Client: The target is a DUF3558 domain-containing protein from Actinokineospora.

Target sequence: MSTTATTPVAAIDPCEWLPDSVVRELEITTPARPKKLKAGASCRWRAEKPVIADSFSIDITYYQDRGLTDFKGDQPRTPVRVGQHEGFQTLDDSKTGCVVALGLTDTSSVDIYVLGGPESQWCATANTVANQVESKVP

Starting nanobody, numbered sequentially: EVQLVESGGRLVRTGGSLRLSCAASGSPVEDYYIGWFRQAPGKEREVVALILDGDDETWHADFVKGRFTISRDNAKNTVYLQMNSLKPEDTAVYYCAAFEGPESLDYWGQGTQVTVSS

A model of the two together, with the target as the first chain:
Amino acid sequence: MSTTATTPVAAIDPCEWLPDSVVRELEITTPARPKKLKAGASCRWRAEKPVIADSFSIDITYYQDRGLTDFKGDQPRTPVRVGQHEGFQTLDDSKTGCVVALGLTDTSSVDIYVLGGPESQWCATANTVANQVESKVP
Amino acid sequence: EVQLVESGGRLVRTGGSLRLSCAASGSPVEDYYIGWFRQAPGKEREVVALILDGDDETWHADFVKGRFTISRDNAKNTVYLQMNSLKPEDTAVYYCAAFEGPESLDYWGQGTQVTVSS
């Protein structure tokens, strides 16, 4: 069966979005670990450090049916633009990390969520990842 | 939907140990990020530890540094908080909570009281 590269659901795998150069730059220590959420497709990477407080994880989640206006968090949002995509950065509601959320369509989006590590690095890391994966998002 | 019930809180002496349980029903606990939170009288609720969905990766707040450990038993659909070297400052109502993503804490238990005497 001949199908084009436009087969939408089967082609979306956030585990394929993070370049090896970024994996090395962020000192990620685990393989990409796919997760299927009820609302989307997700992938996790983790940088395990000798000091647990320095360890962090990165979740990249594609939401097919949740746009930016569906984001429910209560923390202040700072607008961002990453390539062709507009969005925002915000702390998570438990204040353990930072989200960069990018709009894809009115009803779809991508979250880059960094949890853990030094607080000064949460949003910086999330923005670094967002800039490196933007060309891969649909 | 998931329902959460905490248990195990009681009075313990300084230096003692205690294990809290968060029993889940309605959905598998591994489908959620699960956290332990605490609230002392007159203080804001604060995160103690998180266990990430799908695996055993964990996060712990600096103030518990090596004293508390979160864990999960998927067969019993239960998350635990092992609390060692307890201090009077650990006196609080402890809650477990579950959430699907970082933006909101969707499901909470009723809480269990931990009191640490000097």
């Amino acid at each position: 069966m001949s199908t084009t590269a436009t087969t939408p659901v089967a082609a979306i795998d956030p585990c394929e979005w993070l370049p090896d150069s970024v994996v090395r730059e962020l000192e990620i220590t685990t393989p990409a670990r796919p997760k299927k959420l009820k609302a989307g497709a997700s992938c996790r990477w983790r940088a395990e450090k000798p000091v647990i407080a320095d360890s962090f994880s990165i979740d990249i989640t594609y939401y097919q049916d949740r746009g930016l206006t569906d984001f429910k968090g209560d923390q202040p949002r700072t607008p961002v633009r990453v390539g062709q995509h507009e969005g925002f950065q915000t702390l998570d509601d438990s204040k353990t990390g930072c989200v960069v959320a990018l709009g894809l369509t009115d009803t779809s989006s991508v979250d880059i969520y960094v949890l853990g590590g030094p607080e000064s690095q949460w949003c910086a890391t999330a923005n670094t990842v967002a800039n490196q994966v933007e060309s891969k998002v649909p | 939907e998931v329902q959460l019930v905490e248990s195990g809180g009681r009075l313990v002496r300084t230096g003692g140990s205690l294990r809290l349980s968060c029993a889940a029903s309605g959905s598998p606990v591994e489908d959620y990020y699960i956290g332990w939170f605490r609230q002392a009288p007159g203080k804001e609720r604060e995160v103690v530890a998180l266990i990430l969905d799908g695996d055993d990766e964990t996060w712990h707040a600096d103030f518990v540094k090596g004293r508390f450990t979160i864990s999960r038993d998927n067969a019993k659909n239960t998350v635990y908080l092992q609390m060692n070297s307890l201090k009077p400052e650990d006196t609080a109502v402890y809650y477990c909570a579950a959430f699907e993503g970082p933006e909101s804490l969707d499901y909470w238990g009723q809480g269990t009281q931990v009191t640490v005497s000097s």

Consultant: Every structure and binding outcome here is computed rather than measured.

Client: What happens with Y32Q and W59Y in the nanobody?

Consultant: Y32 in CDR1 has no stable target contact, while W59 in CDR2 rests on target T96 and L115. This candidate is expected to be a weaker binder than the start, which remains the baseline. It has no reliable pose. A smaller ring may cover that patch less well, but either substitution could be responsible.

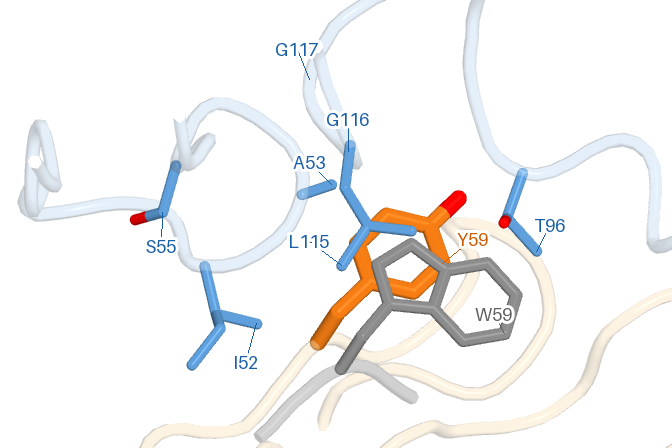
W59Y near target T96 and L115, with the old side chain gray, the new one orange and target residues blue. These views use one predicted model apiece and draw its polar contacts as dashes; the text goes by what most predictions agree on, which may be fewer bonds.

Client: How about S27W with E30W?

Consultant: Neither CDR1 residue steadily touches the target. A much weaker binder is expected, with no dependable pose, and the original contacts don't explain why.

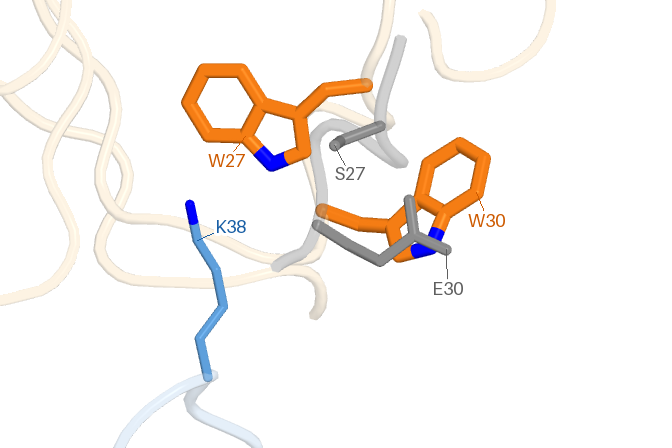
S27W and E30W with target K38.

Client: And Y32N with L50M?

Consultant: Y32 has no regular partner, and L50 in CDR2 lies against target T96 and L115. The pair is expected to give a far weaker binder. It cannot be placed reliably, so a poorer fit for flexible methionine is only a guess.

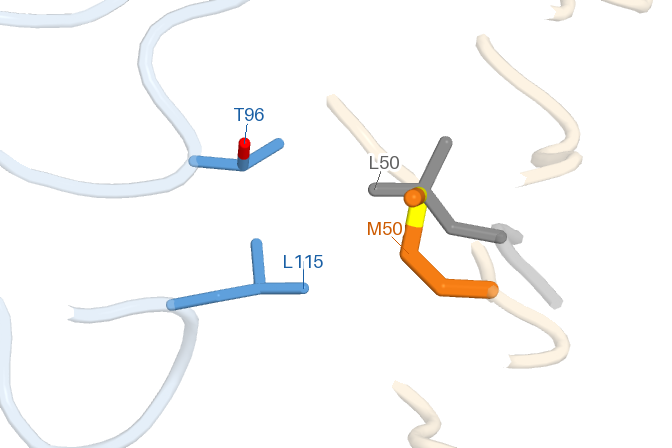
L50M beside target T96 and L115.

Client: What does L50D do alone?

Consultant: It replaces that same leucine against target T96 and L115, and the candidate is expected to be a much weaker binder. No clear pose emerges. Burying a charge against a largely nonpolar patch is probably costly.

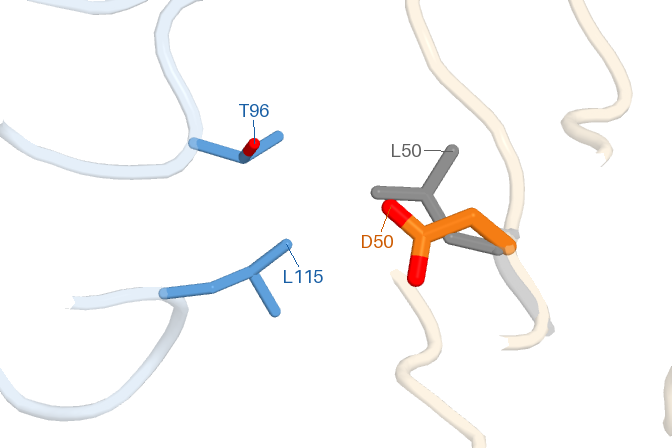
L50D laid onto the baseline's pose, near target T96 and L115.

Client: What about S27W with L52R?

Consultant: S27 lacks a stable contact, while L52 in CDR2 leans on target R44 and L115. The expectation is a weaker binder, with an uncertain pose. Arginine might repel target R44, though its effect can't be separated from that of S27W.

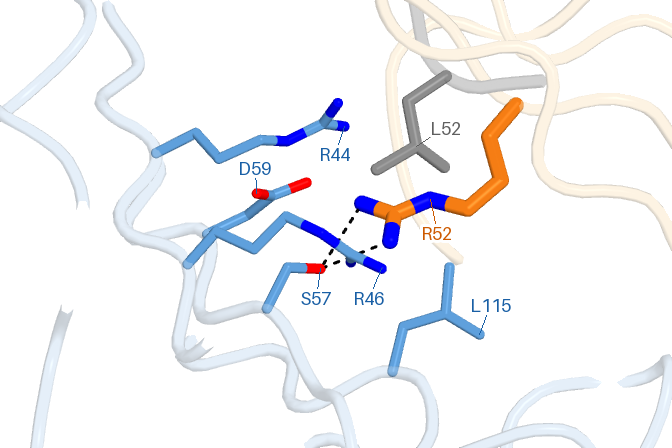
L52R near target R44, R46 and L115.

Client: And L52Y with E103Y?

Consultant: L52 touches target R44 and L115. E103 in CDR3 forms a salt bridge with target R66 and lies against F71 and K72, close to the like-charged D111. This is expected to be a weaker binder. Either ring might crowd its site, but there is no trustworthy pose to check.

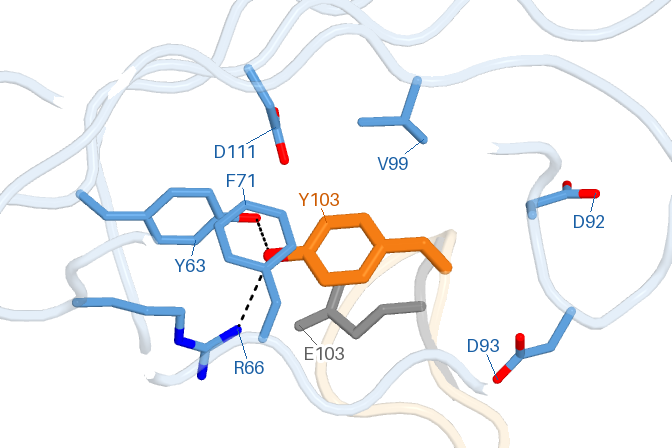
E103Y among target R66, F71 and D111.

Client: How does D53N with D106F fare?

Consultant: D53 in CDR2 holds target R44 through a salt bridge and a backbone hydrogen bond. D106 in CDR3 just grazes target K72. This candidate is expected to be a stronger binder and becomes the baseline. N53 hydrogen-bonds to R44 through both backbone and side chain, F106 settles on target D93 and S94, and binder P102 gains contact with target D92. Added packing with R44 still held may explain the gain, though neither substitution is isolated.

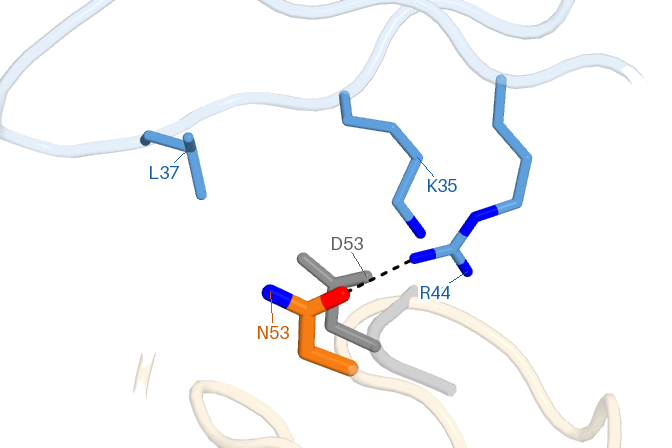
D53N near target K35, L37 and R44.

Client: What follows from L50S with E57W?

Consultant: L50 covers target T96 and L115. E57 in CDR2 makes salt bridges with target R33 and R46, near the acidic E48. A far weaker binder than the new baseline is expected. S50 has no lasting contact, and W57 only rests on R46. Lost nonpolar packing and lost charge pairing could both contribute.

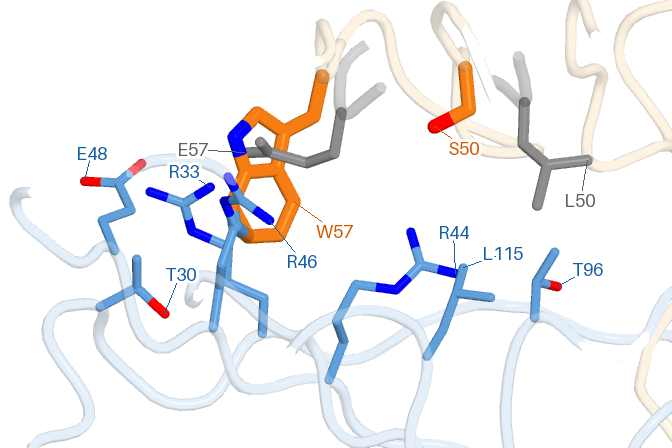
L50S and E57W with target R33, R46, T96 and L115.

Client: And N53Y alone?

Consultant: N53 hydrogen-bonds to target R44. With tyrosine, the nanobody is expected to be a weaker binder. Y53 keeps the backbone bond and lies against target K35 and R44, but that apparently doesn't repay the lost side-chain hydrogen bond.

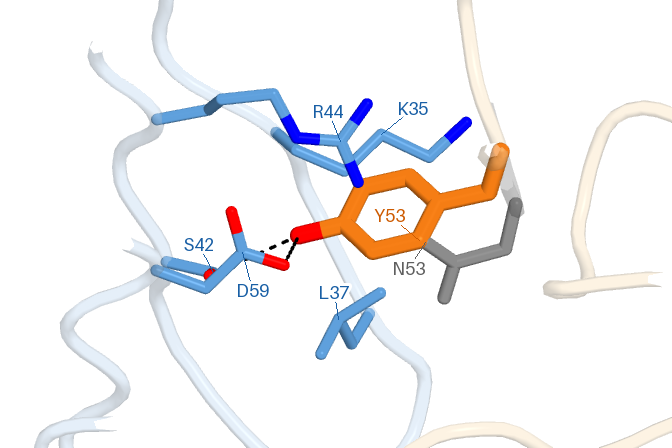
N53Y beside target K35 and R44.

Client: What about E57I with F106R?

Consultant: E57 pairs with target R33 and R46, and F106 sits on target D93 and S94. The candidate is expected to be about as strong a binder as the baseline, which stays. I57 keeps only packing on R46, while R106 forms a salt bridge with D93. Binder Y33 and L50 lose target L115, and binder F37 loses target S94. The new bridge may offset the losses.

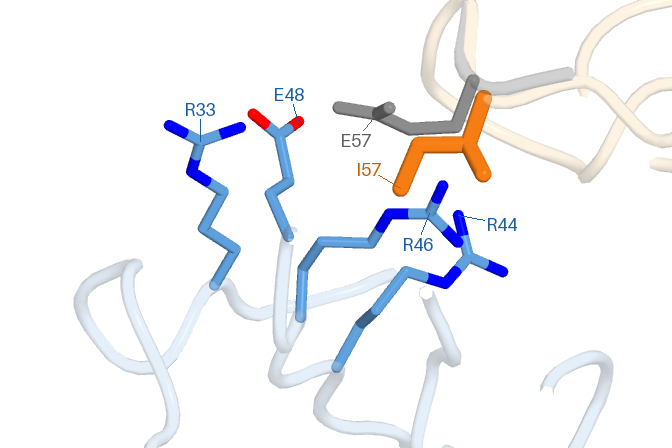
E57I near target R33, R46 and E48.

Client: And L52V with G54L?

Consultant: L52 meets target R44 and L115, while G54, also in CDR2, brushes target K35. Together they are expected to make a much weaker binder, without a reliable pose. Valine may not reach far enough, or the loop may need glycine's flexibility.

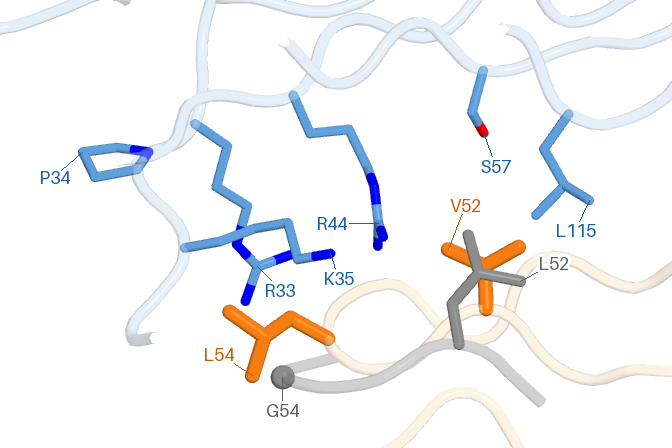
L52V and G54L with target K35, R44 and L115.

Client: What do Y33V and E103L do?

Consultant: Y33 in CDR1 hydrogen-bonds to target R44 and D59 and touches Y113 and L115. E103 bonds with target Y63, R66 and the K72 backbone, and lies against F71, near D111. The result is expected to be a stronger binder, so both substitutions enter the baseline.

V33 has no stable contact. L103 keeps the backbone bond and nestles among target F71, K72, F88, T90 and V99. Leucine plausibly suits this largely hydrophobic pocket and removes repulsion from D111. Packing shifts elsewhere too, and neither substitution can take sole credit.

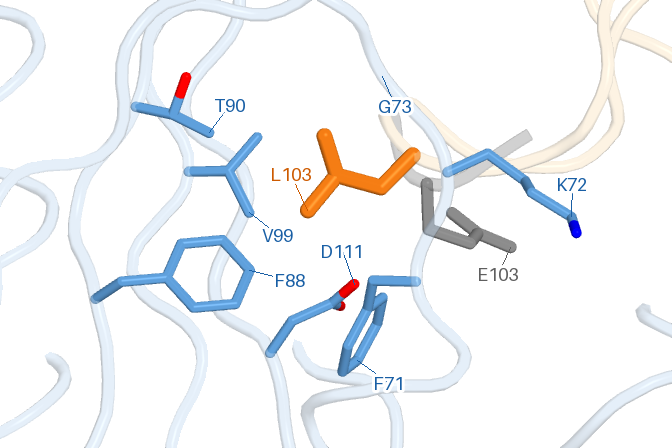
E103L among target F71, K72, F88, T90 and V99.

Client: How about D55N?

Consultant: D55 in CDR2 forms a salt bridge with target R44. Relative to the updated baseline, a weaker binder is expected. N55 only skims target R33 and R44. Binder E57 picks up bridges to both, yet the charge at position 55 still seems to matter.

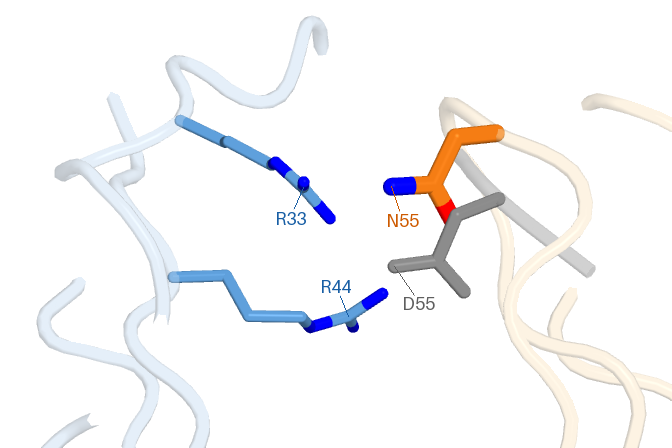
D55N beside target R33 and R44.

Client: And D31N with L50I?

Consultant: D31 in CDR1 has a salt bridge to target K36, and L50 touches target T96. This candidate is expected to be a far weaker binder. N31 loses the bridge, while I50 still reaches T96. Binder L52 replaces W59 against target L115, and binder D55 gains a bridge to target K35. The missing charge or isoleucine's different branching could be at fault.

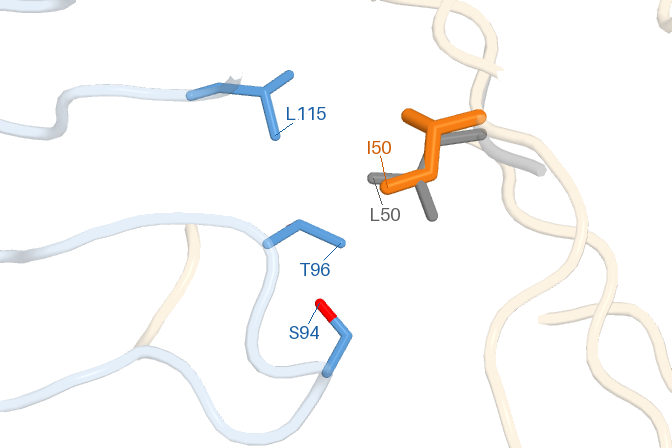
L50I near target S94, T96 and L115.

Client: What about I34T with L52P?

Consultant: I34 in CDR1 has no consistent target partner, and L52 rests on target R44. The expectation is a much weaker binder. T34 makes no stable contact and P52 still touches R44, but binder N53 loses its hydrogen bonds to that arginine and L50 leaves target T96. Proline may distort CDR2, although T34 could also unsettle the fold.

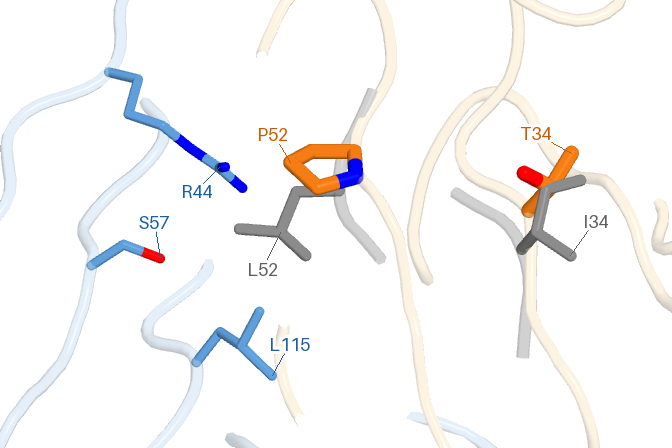
L52P and I34T with target R44, S57 and L115.

Client: And N53P with E57I?

Consultant: N53 touches target K35 and hydrogen-bonds to R44, while E57 pairs with target R46. These substitutions are expected to yield a far weaker binder. P53 scarcely reaches R44, I57 touches R46 without a salt bridge, and binder D31, W59 and E100 also lose contacts. E57I appeared in a candidate that held level, so suspicion falls on proline, which restricts the backbone and cannot donate a hydrogen bond.

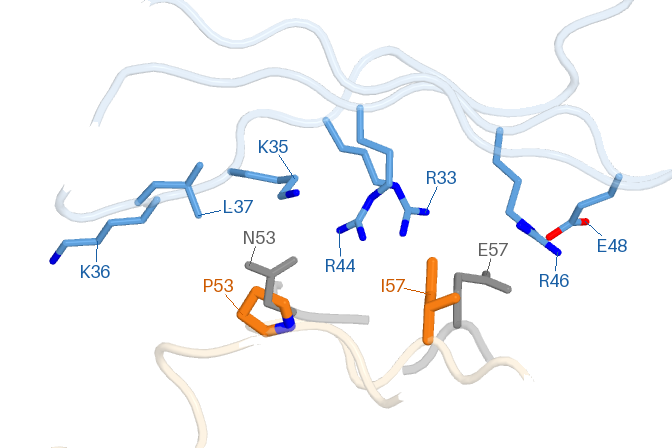
N53P and E57I near target K35, R44 and R46.

Client: What does F99R do?

Consultant: F99 in CDR3 has no stable target contact. With arginine, the nanobody is expected to be a stronger binder, and it becomes the baseline. R99 lies against target D92, forms a salt bridge with it and hydrogen-bonds to target Y113. Binder L52, D55 and L105 gain contacts, while W59 and E100 lose some. The likely benefit is a long, positive side chain reaching polar partners that phenylalanine cannot bond with.

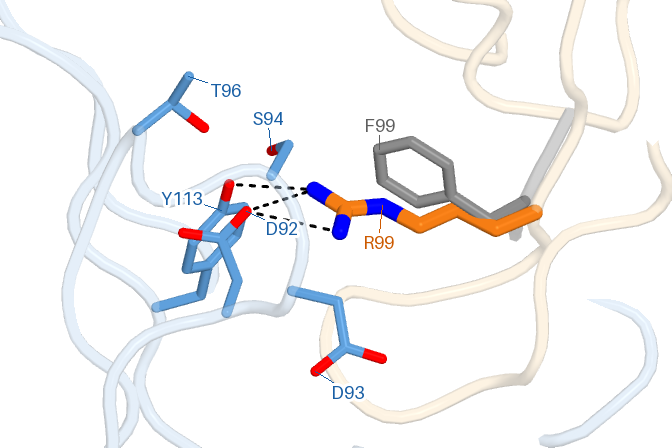
F99R near target D92 and Y113.

Client: Which design is best overall?

Consultant: The one carrying Y33V, D53N, F99R, E103L and D106F. It is expected to be a much stronger binder than the start, and its interface is confidently modelled.

Its sequence: EVQLVESGGRLVRTGGSLRLSCAASGSPVEDYVIGWFRQAPGKEREVVALILNGDDETWHADFVKGRFTISRDNAKNTVYLQMNSLKPEDTAVYYCAAREGPLSLFYWGQGTQVTVSS

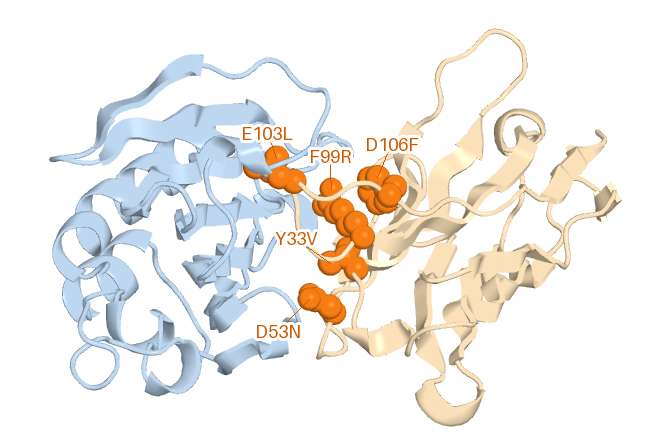
The whole final complex, with the target pale blue, the binder pale orange and side chains that differ from the start as orange spheres.

Client: What does this target want from a binder?

Consultant: The predictions favor acidic and hydrogen-bonding side chains in CDR2 facing the target's basic strands: N53 on target R44, D55 on K35 and R44, and E57 on R46, though that last charge may be dispensable. They also favor nonpolar cover, with framework F37 and V47 and CDR2 L50 and W59 over the target's S94 and T96 loop, and L52 against target R44 and L115.

In CDR3, they favor arginine at 99 for target D92 and Y113, proline at 102 against target V99 and Y113, and leucine at 103 in the pocket around target F71 and F88, although that leucine arrives alongside Y33V. Binder L105 adds contact with target K72. V33 and F106 have no stable contacts in the final model, so their value is uncertain.

The predictions argue against aspartate at binder position 50, tyrosine at 53 and neutralizing D55. Paired substitutions also suggest avoiding other replacements for L50 or L52, proline at 52 or 53, and tryptophans at 27 and 30.